# A minibinder for a nuclear transport factor 2 family protein

The target was a nuclear transport factor 2 family protein from a Gemmatimonadaceae bacterium.

Target sequence: MTTQTKEQELIETEQAFWDAMKSKDGNAAQELTDDGSIIVGAQGVSAIDRKSMARMTAEGKWELKEFSFNEKTRQVRFLTDDIAIVAYSVNERIVVEGKELQFDAHDSSVWIRRDGEWRCALHTESPAGDPFGRDKAPKK

Starting binder sequence: SREEAAEDLIARALLAIAMNGGKGYDFDELFEYIAEEYGDDKEILKMIYDDLKKYADKNEVPPEVKNFVRKLEELVNQ

Modelled complex:
């Protein structure tokens, strides 16, 4: 077994959450989520418990089709051995109501280790550019 | 194309609504933009309205979203 840095462990944990969302794996998403986890994005601020995260992941009305991290932007910071921050830029391709949307975003997560397992306590996503896509309209 | 830009705008709005009901999404600002940018194109306005209304008719949406759809209807019928 290779010696894995604690930084690499957090990177793989972040990846596992995105993989769970992409595969609609509600159980995996639930295992990676702290109860009352805070979600912040262009769509607002809310809290979610583990069961609701599982349901949203498996049964949500949108699908994450692909994602790609920009590893050059990645930052990992441990506040303690059991509390860490991961931040990065990502490109996402999502389908909602049969419409495809692809965009860049700047994301971060706060991870807390409970009972030997990492759980996401906060995820923030800030879409790059105009949240309405106003820059895509042809100039008149 | 203007149609492609409108489809992107619709997808962004629908994603926000589907994720958390559009909480924090500024539908008033979005409406003002739609009216300014597409107010001269009834076909595009109808495309935007029809897609948003279809979602709101088939799903539980917050009052803010219902109000947005109603404003779109009024704009289309001007």
């Amino acid at each position: 077994m290779t010696t894995q840095t604690k930084e690499q462990e957090l990177i793989e944990t972040e990846q596992a959450f995105w993989d769970a969302m992409k595969s609609k794996d509600g159980n995996a998403a639930q295992e990676l989520t702290d109860d009352g986890s805070i979600i912040v994005g262009a769509q607002g601020v809310s809290a979610i418990d583990r069961k609701s995260m599982a349901r949203m992941t498996a049964e949500g009305k949108w699908e994450l089709k692909e994602f790609s991290f920009n590893e050059k932007t990645r930052q990992v910071r441990f506040l303690t051995d059991d509390i860490a921050i991961v931040a990065y830029s990502v490109n996402e391709r999502i389908v909602v109501e049969g419409k495809e949307l692809q965009f860049d975003a700047h994301d971060s997560s706060v991870w807390i280790r409970r009972d030997g397992e990492w759980r996401c306590a906060l995820h923030t996503e800030s879409p790059a550019g105009d949240p309405f896509g106003r820059d895509k309209a042809p100039k008149k | 194309s203007r149609e492609e830009a409108a489809e992107d705008l619709i997808a962004r709005a629908l994603l926000a609504i589907a994720m958390n009901g559009g909480k924090g999404y500024d539908f008033d600002e979005l409406f003002e933009y739609i009216a300014e940018e597409y107010g001269d194109d009834k076909e595009i306005l109808k495309m935007i309205y029809d897609d948003l209304k279809k979602y709101a008719d088939k799903n539980e949406v917050p009052p803010e979203v219902k109000n947005f759809v109603r404003k779109l209807e009024e704009l289309v019928n001007q």

All structures and outcomes here were predicted rather than measured, and real binding may differ.

## Helix 1 and the target's C-terminal segment

The first candidate, R12→M, underperformed in silico against the template, the best design so far and at this point the starting binder. From helix 1, arginine had lain against target L101, F132 and G133 and hydrogen-bonded to the backbone of D130. Methionine offered a nonpolar surface to target L101, P131 and F132 but could not donate that bond. This loss probably outweighed any relief from removing a positive charge near target K136.

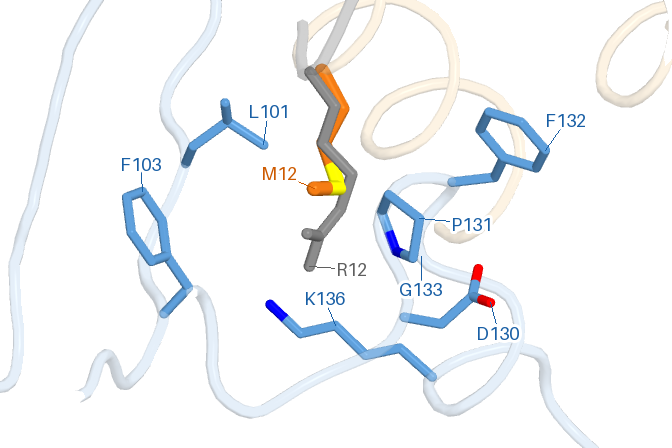
R12→M near target L101, D130 and F132, with the old side chain gray, the new one orange and target residues blue. In every panel, a dashed line is a polar contact in that particular model; some don't hold up in repeat predictions, and the text doesn't count them.

A5→Y performed about as well as the template and was not kept. Alanine had touched target K136 and A137, while tyrosine also reached G133 and P138 and hydrogen-bonded to the G133 backbone. Binder R2 and D8 lost contacts with the same segment, so the ring may simply have replaced what its neighbors had supplied.

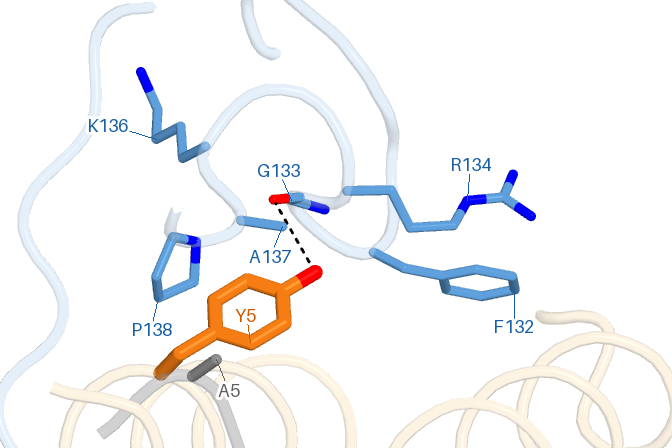
A5→Y beside target G133, K136, A137 and P138.

With D8→E, the prediction was essentially unchanged. Aspartate had rested against target K136, and the longer glutamate formed a salt bridge with it while also touching L101. Exposed ion pairs compete with water, which may explain the lack of benefit. D8 stayed.

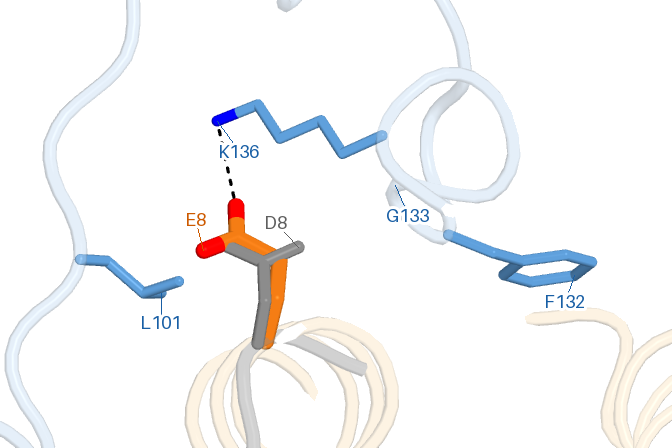
D8→E near target L101 and K136.

## The target's strand around K99 and the flanking loops

A candidate combining L14→Y and Y25→W underperformed in silico. Tyrosine at binder position 14 met the same target residues as leucine: V96, E97 and K99. In the binder's loop, tryptophan stayed against target F132 but lacked the hydrogen bond from Y25 to the backbone of target P131, which binder R12 now engaged. Either the lost loop bond or a poorly placed hydroxyl at position 14 could have been responsible, and neither mutation was retained.

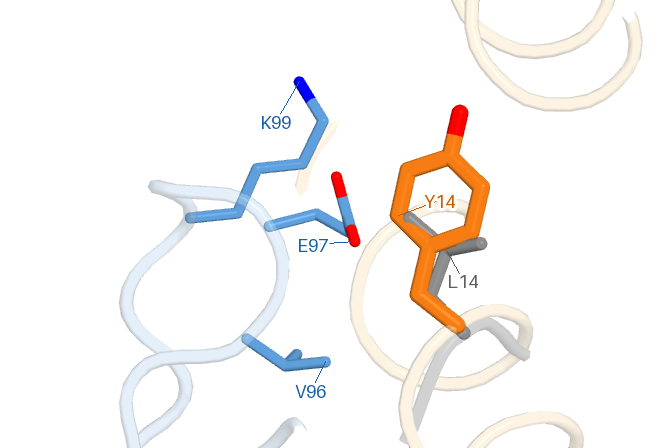
L14→Y beside target V96, E97 and K99.

I10→E came out level with the template, which kept its isoleucine. Glutamate preserved the contact with target K99 and added a salt bridge, but binder E7 lost its own bridge to that lysine. One acidic partner appeared to have been exchanged for another.

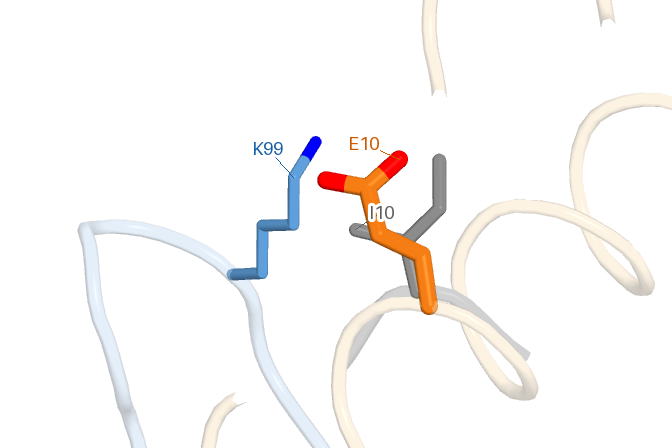
I10→E next to target K99.

R2→W made no appreciable difference and was set aside. At the start of helix 1, arginine had touched target P138 and sat near the similarly charged K140. Tryptophan removed that charge and spread across target A137, P138 and K140, suggesting that extra coverage of this terminal loop was worth little.

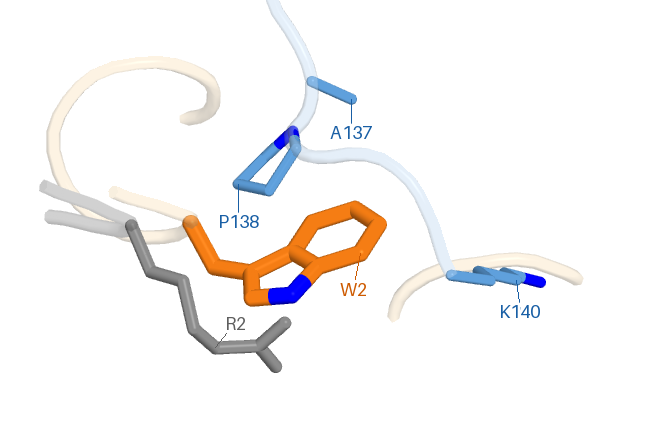
R2→W alongside target A137, P138 and K140.

The loop mutation N59→F roughly matched the template and was not adopted. Phenylalanine remained against target K61 but gave up asparagine's hydrogen bond to it, while binder A18 came into contact with the same lysine. Nonpolar contact may have compensated for the polar bond.

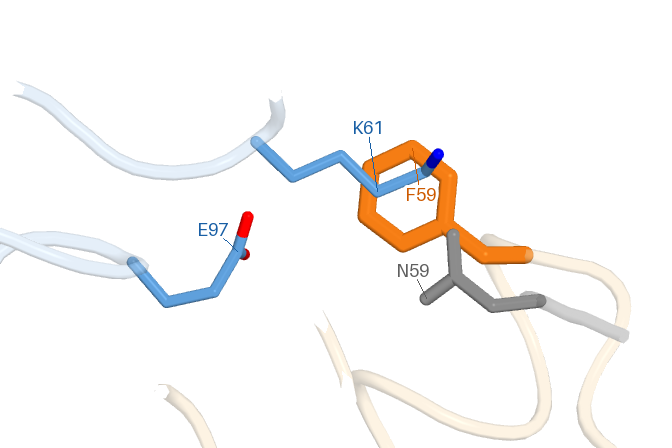
N59→F near target K61 and E97.

Together, L14→V and D26→E underperformed the template by a wide margin in silico. Leucine had spanned target V96, E97 and K99, whereas the shorter valine reached only E97. Binder D26 had merely grazed target F132, and glutamate there found no lasting partner. Binder R2, D8 and E29 also lost contacts. Valine's short reach and lower helix propensity offered a plausible explanation, although the two mutations were not tested separately.

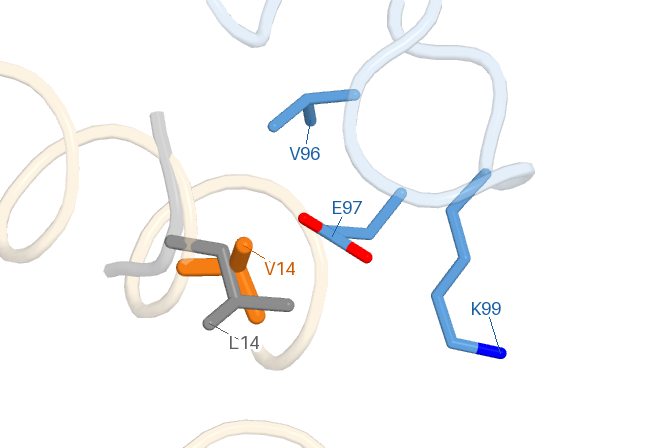
L14→V opposite target V96, E97 and K99.

## The binding face of helix 1

Pairing R12→Y with L15→M gave a candidate that underperformed in silico. Tyrosine preserved arginine's contacts with target L101, F132 and G133, but not its hydrogen bond to the D130 backbone. Methionine at binder position 15 stayed on target I94 and exchanged W62 for L101. Both replacements of R12 had thus lost the same backbone bond, which suggested that it mattered, though leaving W62 could also have hurt here.

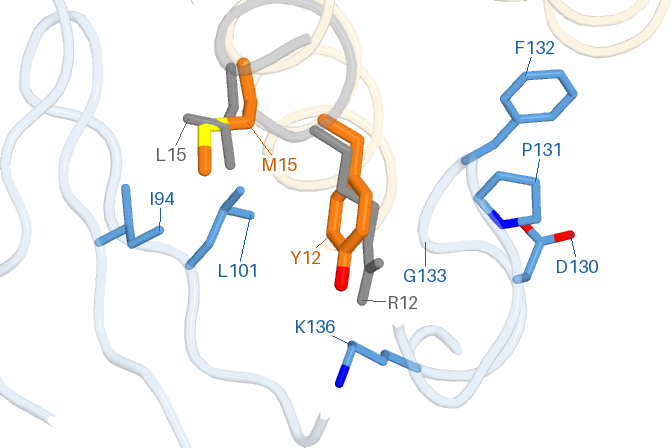
R12→Y and L15→M among target I94, L101, D130 and F132.

R2→K left the prediction about where it was, and arginine stayed. Lysine only brushed target P138 and no longer placed a charge close to K140. Since arginine, tryptophan and lysine all fared similarly, binder position 2 seemed to contribute little.

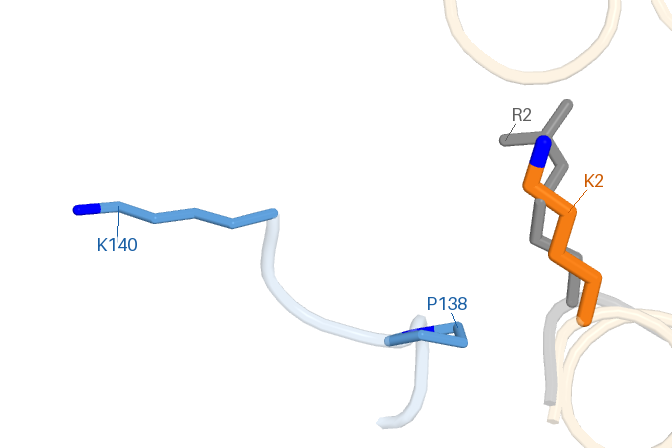
R2→K near target P138 and K140.

The D8→V candidate was on a par with the template and did not replace it. Valine touched target G133 instead of K136, and binder R12 was no longer near that lysine's positive charge. Taken with the glutamate result, this implied that position 8 did not require an acid.

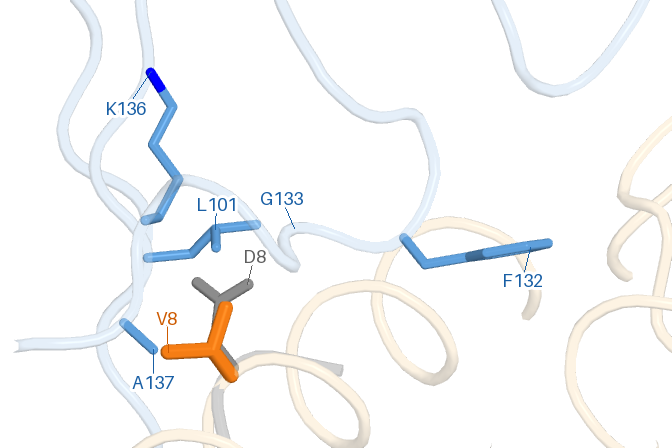
D8→V beside target G133 and K136.

## Around target W62, Q43 and V96

A18→V outperformed the template in silico and was carried forward. Alanine, late in helix 1, had only skimmed target K61, W62 and V96. Valine's extra methyl groups settled against K61 and V96, probably filling a small gap between the lysine's hydrocarbon stem and the nonpolar strand residue. As the only mutation, it could be credited with the gain.

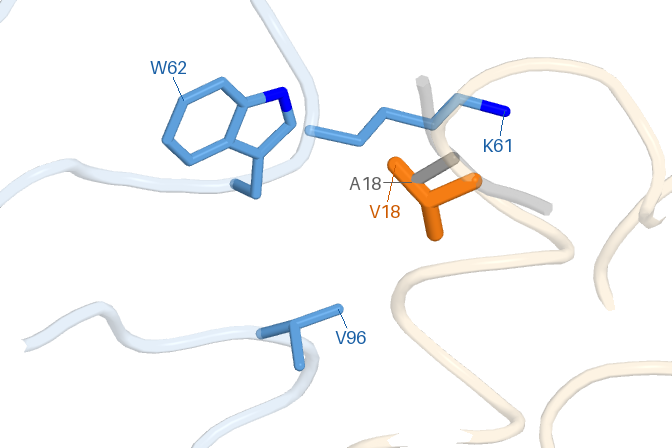
A18→V among target K61, W62 and V96.

Added to this template, K23→E also outperformed it in silico and was retained. Both lysine and glutamate at this binder loop position made only glancing contact with target A42 and Q43, so the contacts did not explain the result. The charge reversal might have acted through longer-range electrostatics or the shape of the loop.

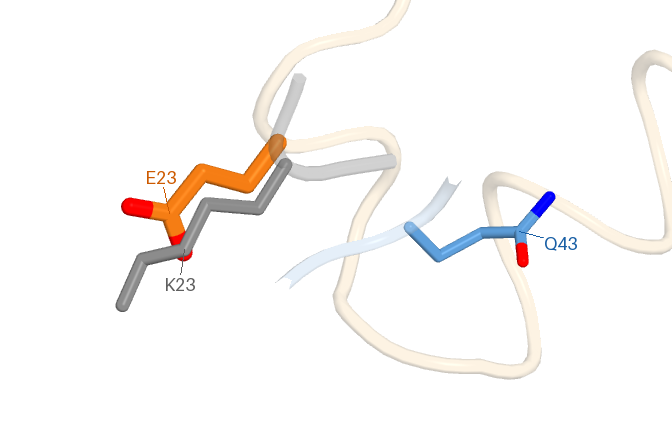
K23→E near target Q43.

The candidate carrying L14→F and I17→L outperformed the V18/E23 template in silico and took its place. In that template, L14 had touched only target E97 and K99, whereas phenylalanine also covered V96. Binder position 17 had no persistent target contact with either side chain. A large nonpolar ring may suit this strand better than the short valine or hydroxyl-bearing tyrosine tried earlier. However, every change at position 14 came with a second mutation, and L17 could have helped within the binder.

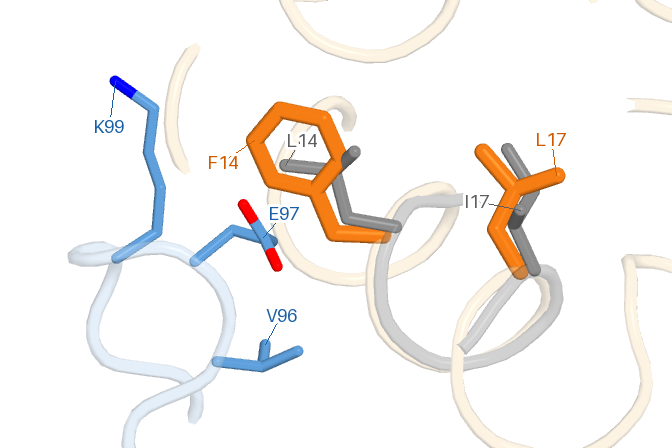
L14→F and I17→L with target V96, E97 and K99.

## Acidic partners of target K99 and R134

D26→I with D51→W heavily underperformed the new template in silico. Isoleucine gained contact with target F132. On helix 3, tryptophan lay against target K99 but could not reproduce the salt bridge made by D51. Binder E7 also lost its contact and bridge with K99, and N20 lost its packing against target Q43. Depriving K99 of its acidic partners was a likely cause, but both candidates that replaced D26 fared very poorly, so that aspartate may have mattered too.

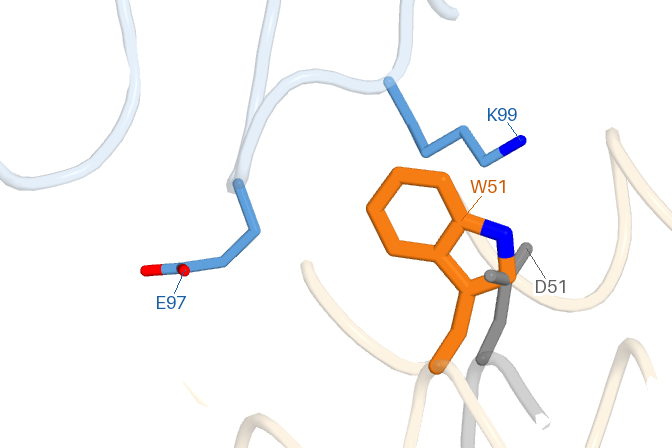
D51→W beside target E97 and K99.

E29→Q, on helix 2, performed much like the template and was not kept. Glutamine preserved the contact with target F132 while losing the salt bridge to R134, which therefore appeared dispensable.

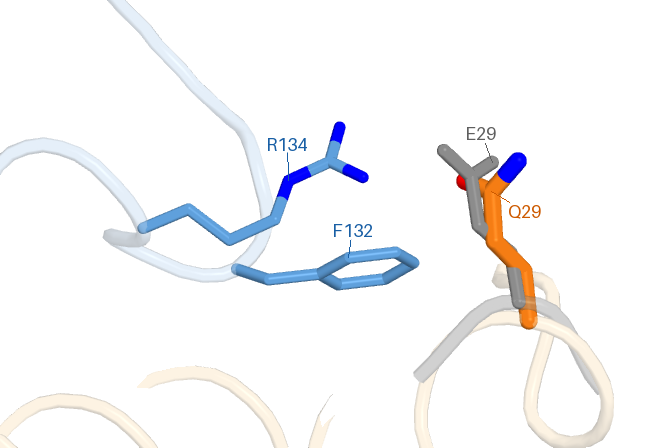
E29→Q near target F132 and R134.

## The assembled interface

The best design carried L14→F, I17→L, A18→V and K23→E. It far outperformed the starting binder in silico, and its interface was predicted with confidence.

Final binder sequence: SREEAAEDLIARAFLALVMNGGEGYDFDELFEYIAEEYGDDKEILKMIYDDLKKYADKNEVPPEVKNFVRKLEELVNQ

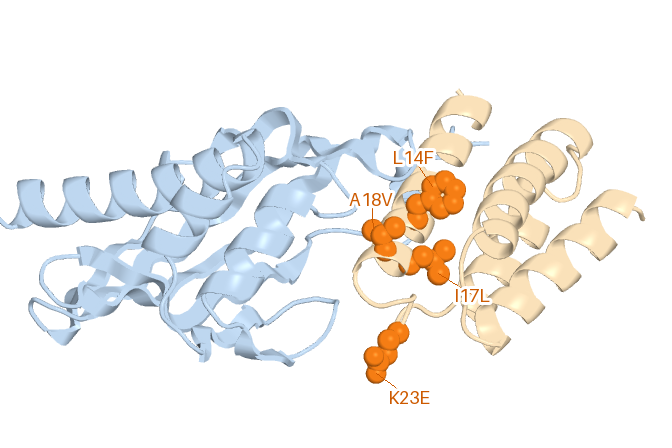
The final complex, with the target pale blue, the binder pale orange and side chains that differ from the start shown as orange spheres.

The predictions favored a nonpolar face on helix 1, with F14 over target V96, E97 and K99, L15 against W62, I94 and L101, and V18 against K61 and V96. They also favored arginine at binder position 12, bonded to the target D130 backbone, and glutamate over lysine at position 23. Binder Y25, bonded to the target P131 backbone, and the acids E7 and D51, paired with target K99, appeared worth preserving, though that evidence came from double mutations. Binder M19, N20 and L30 also lined the interface but were never varied.

The models disfavored candidates that replaced R12, Y25 or D26, put valine or tyrosine at position 14, or left target K99 without an acidic partner, with only R12 tested alone. Extra bulk at binder positions 2 and 5 and new salt bridges from positions 8 and 10 brought no predicted advantage. The clearest structural gain came from slightly enlarging a nonpolar side chain that had fallen just short of the target.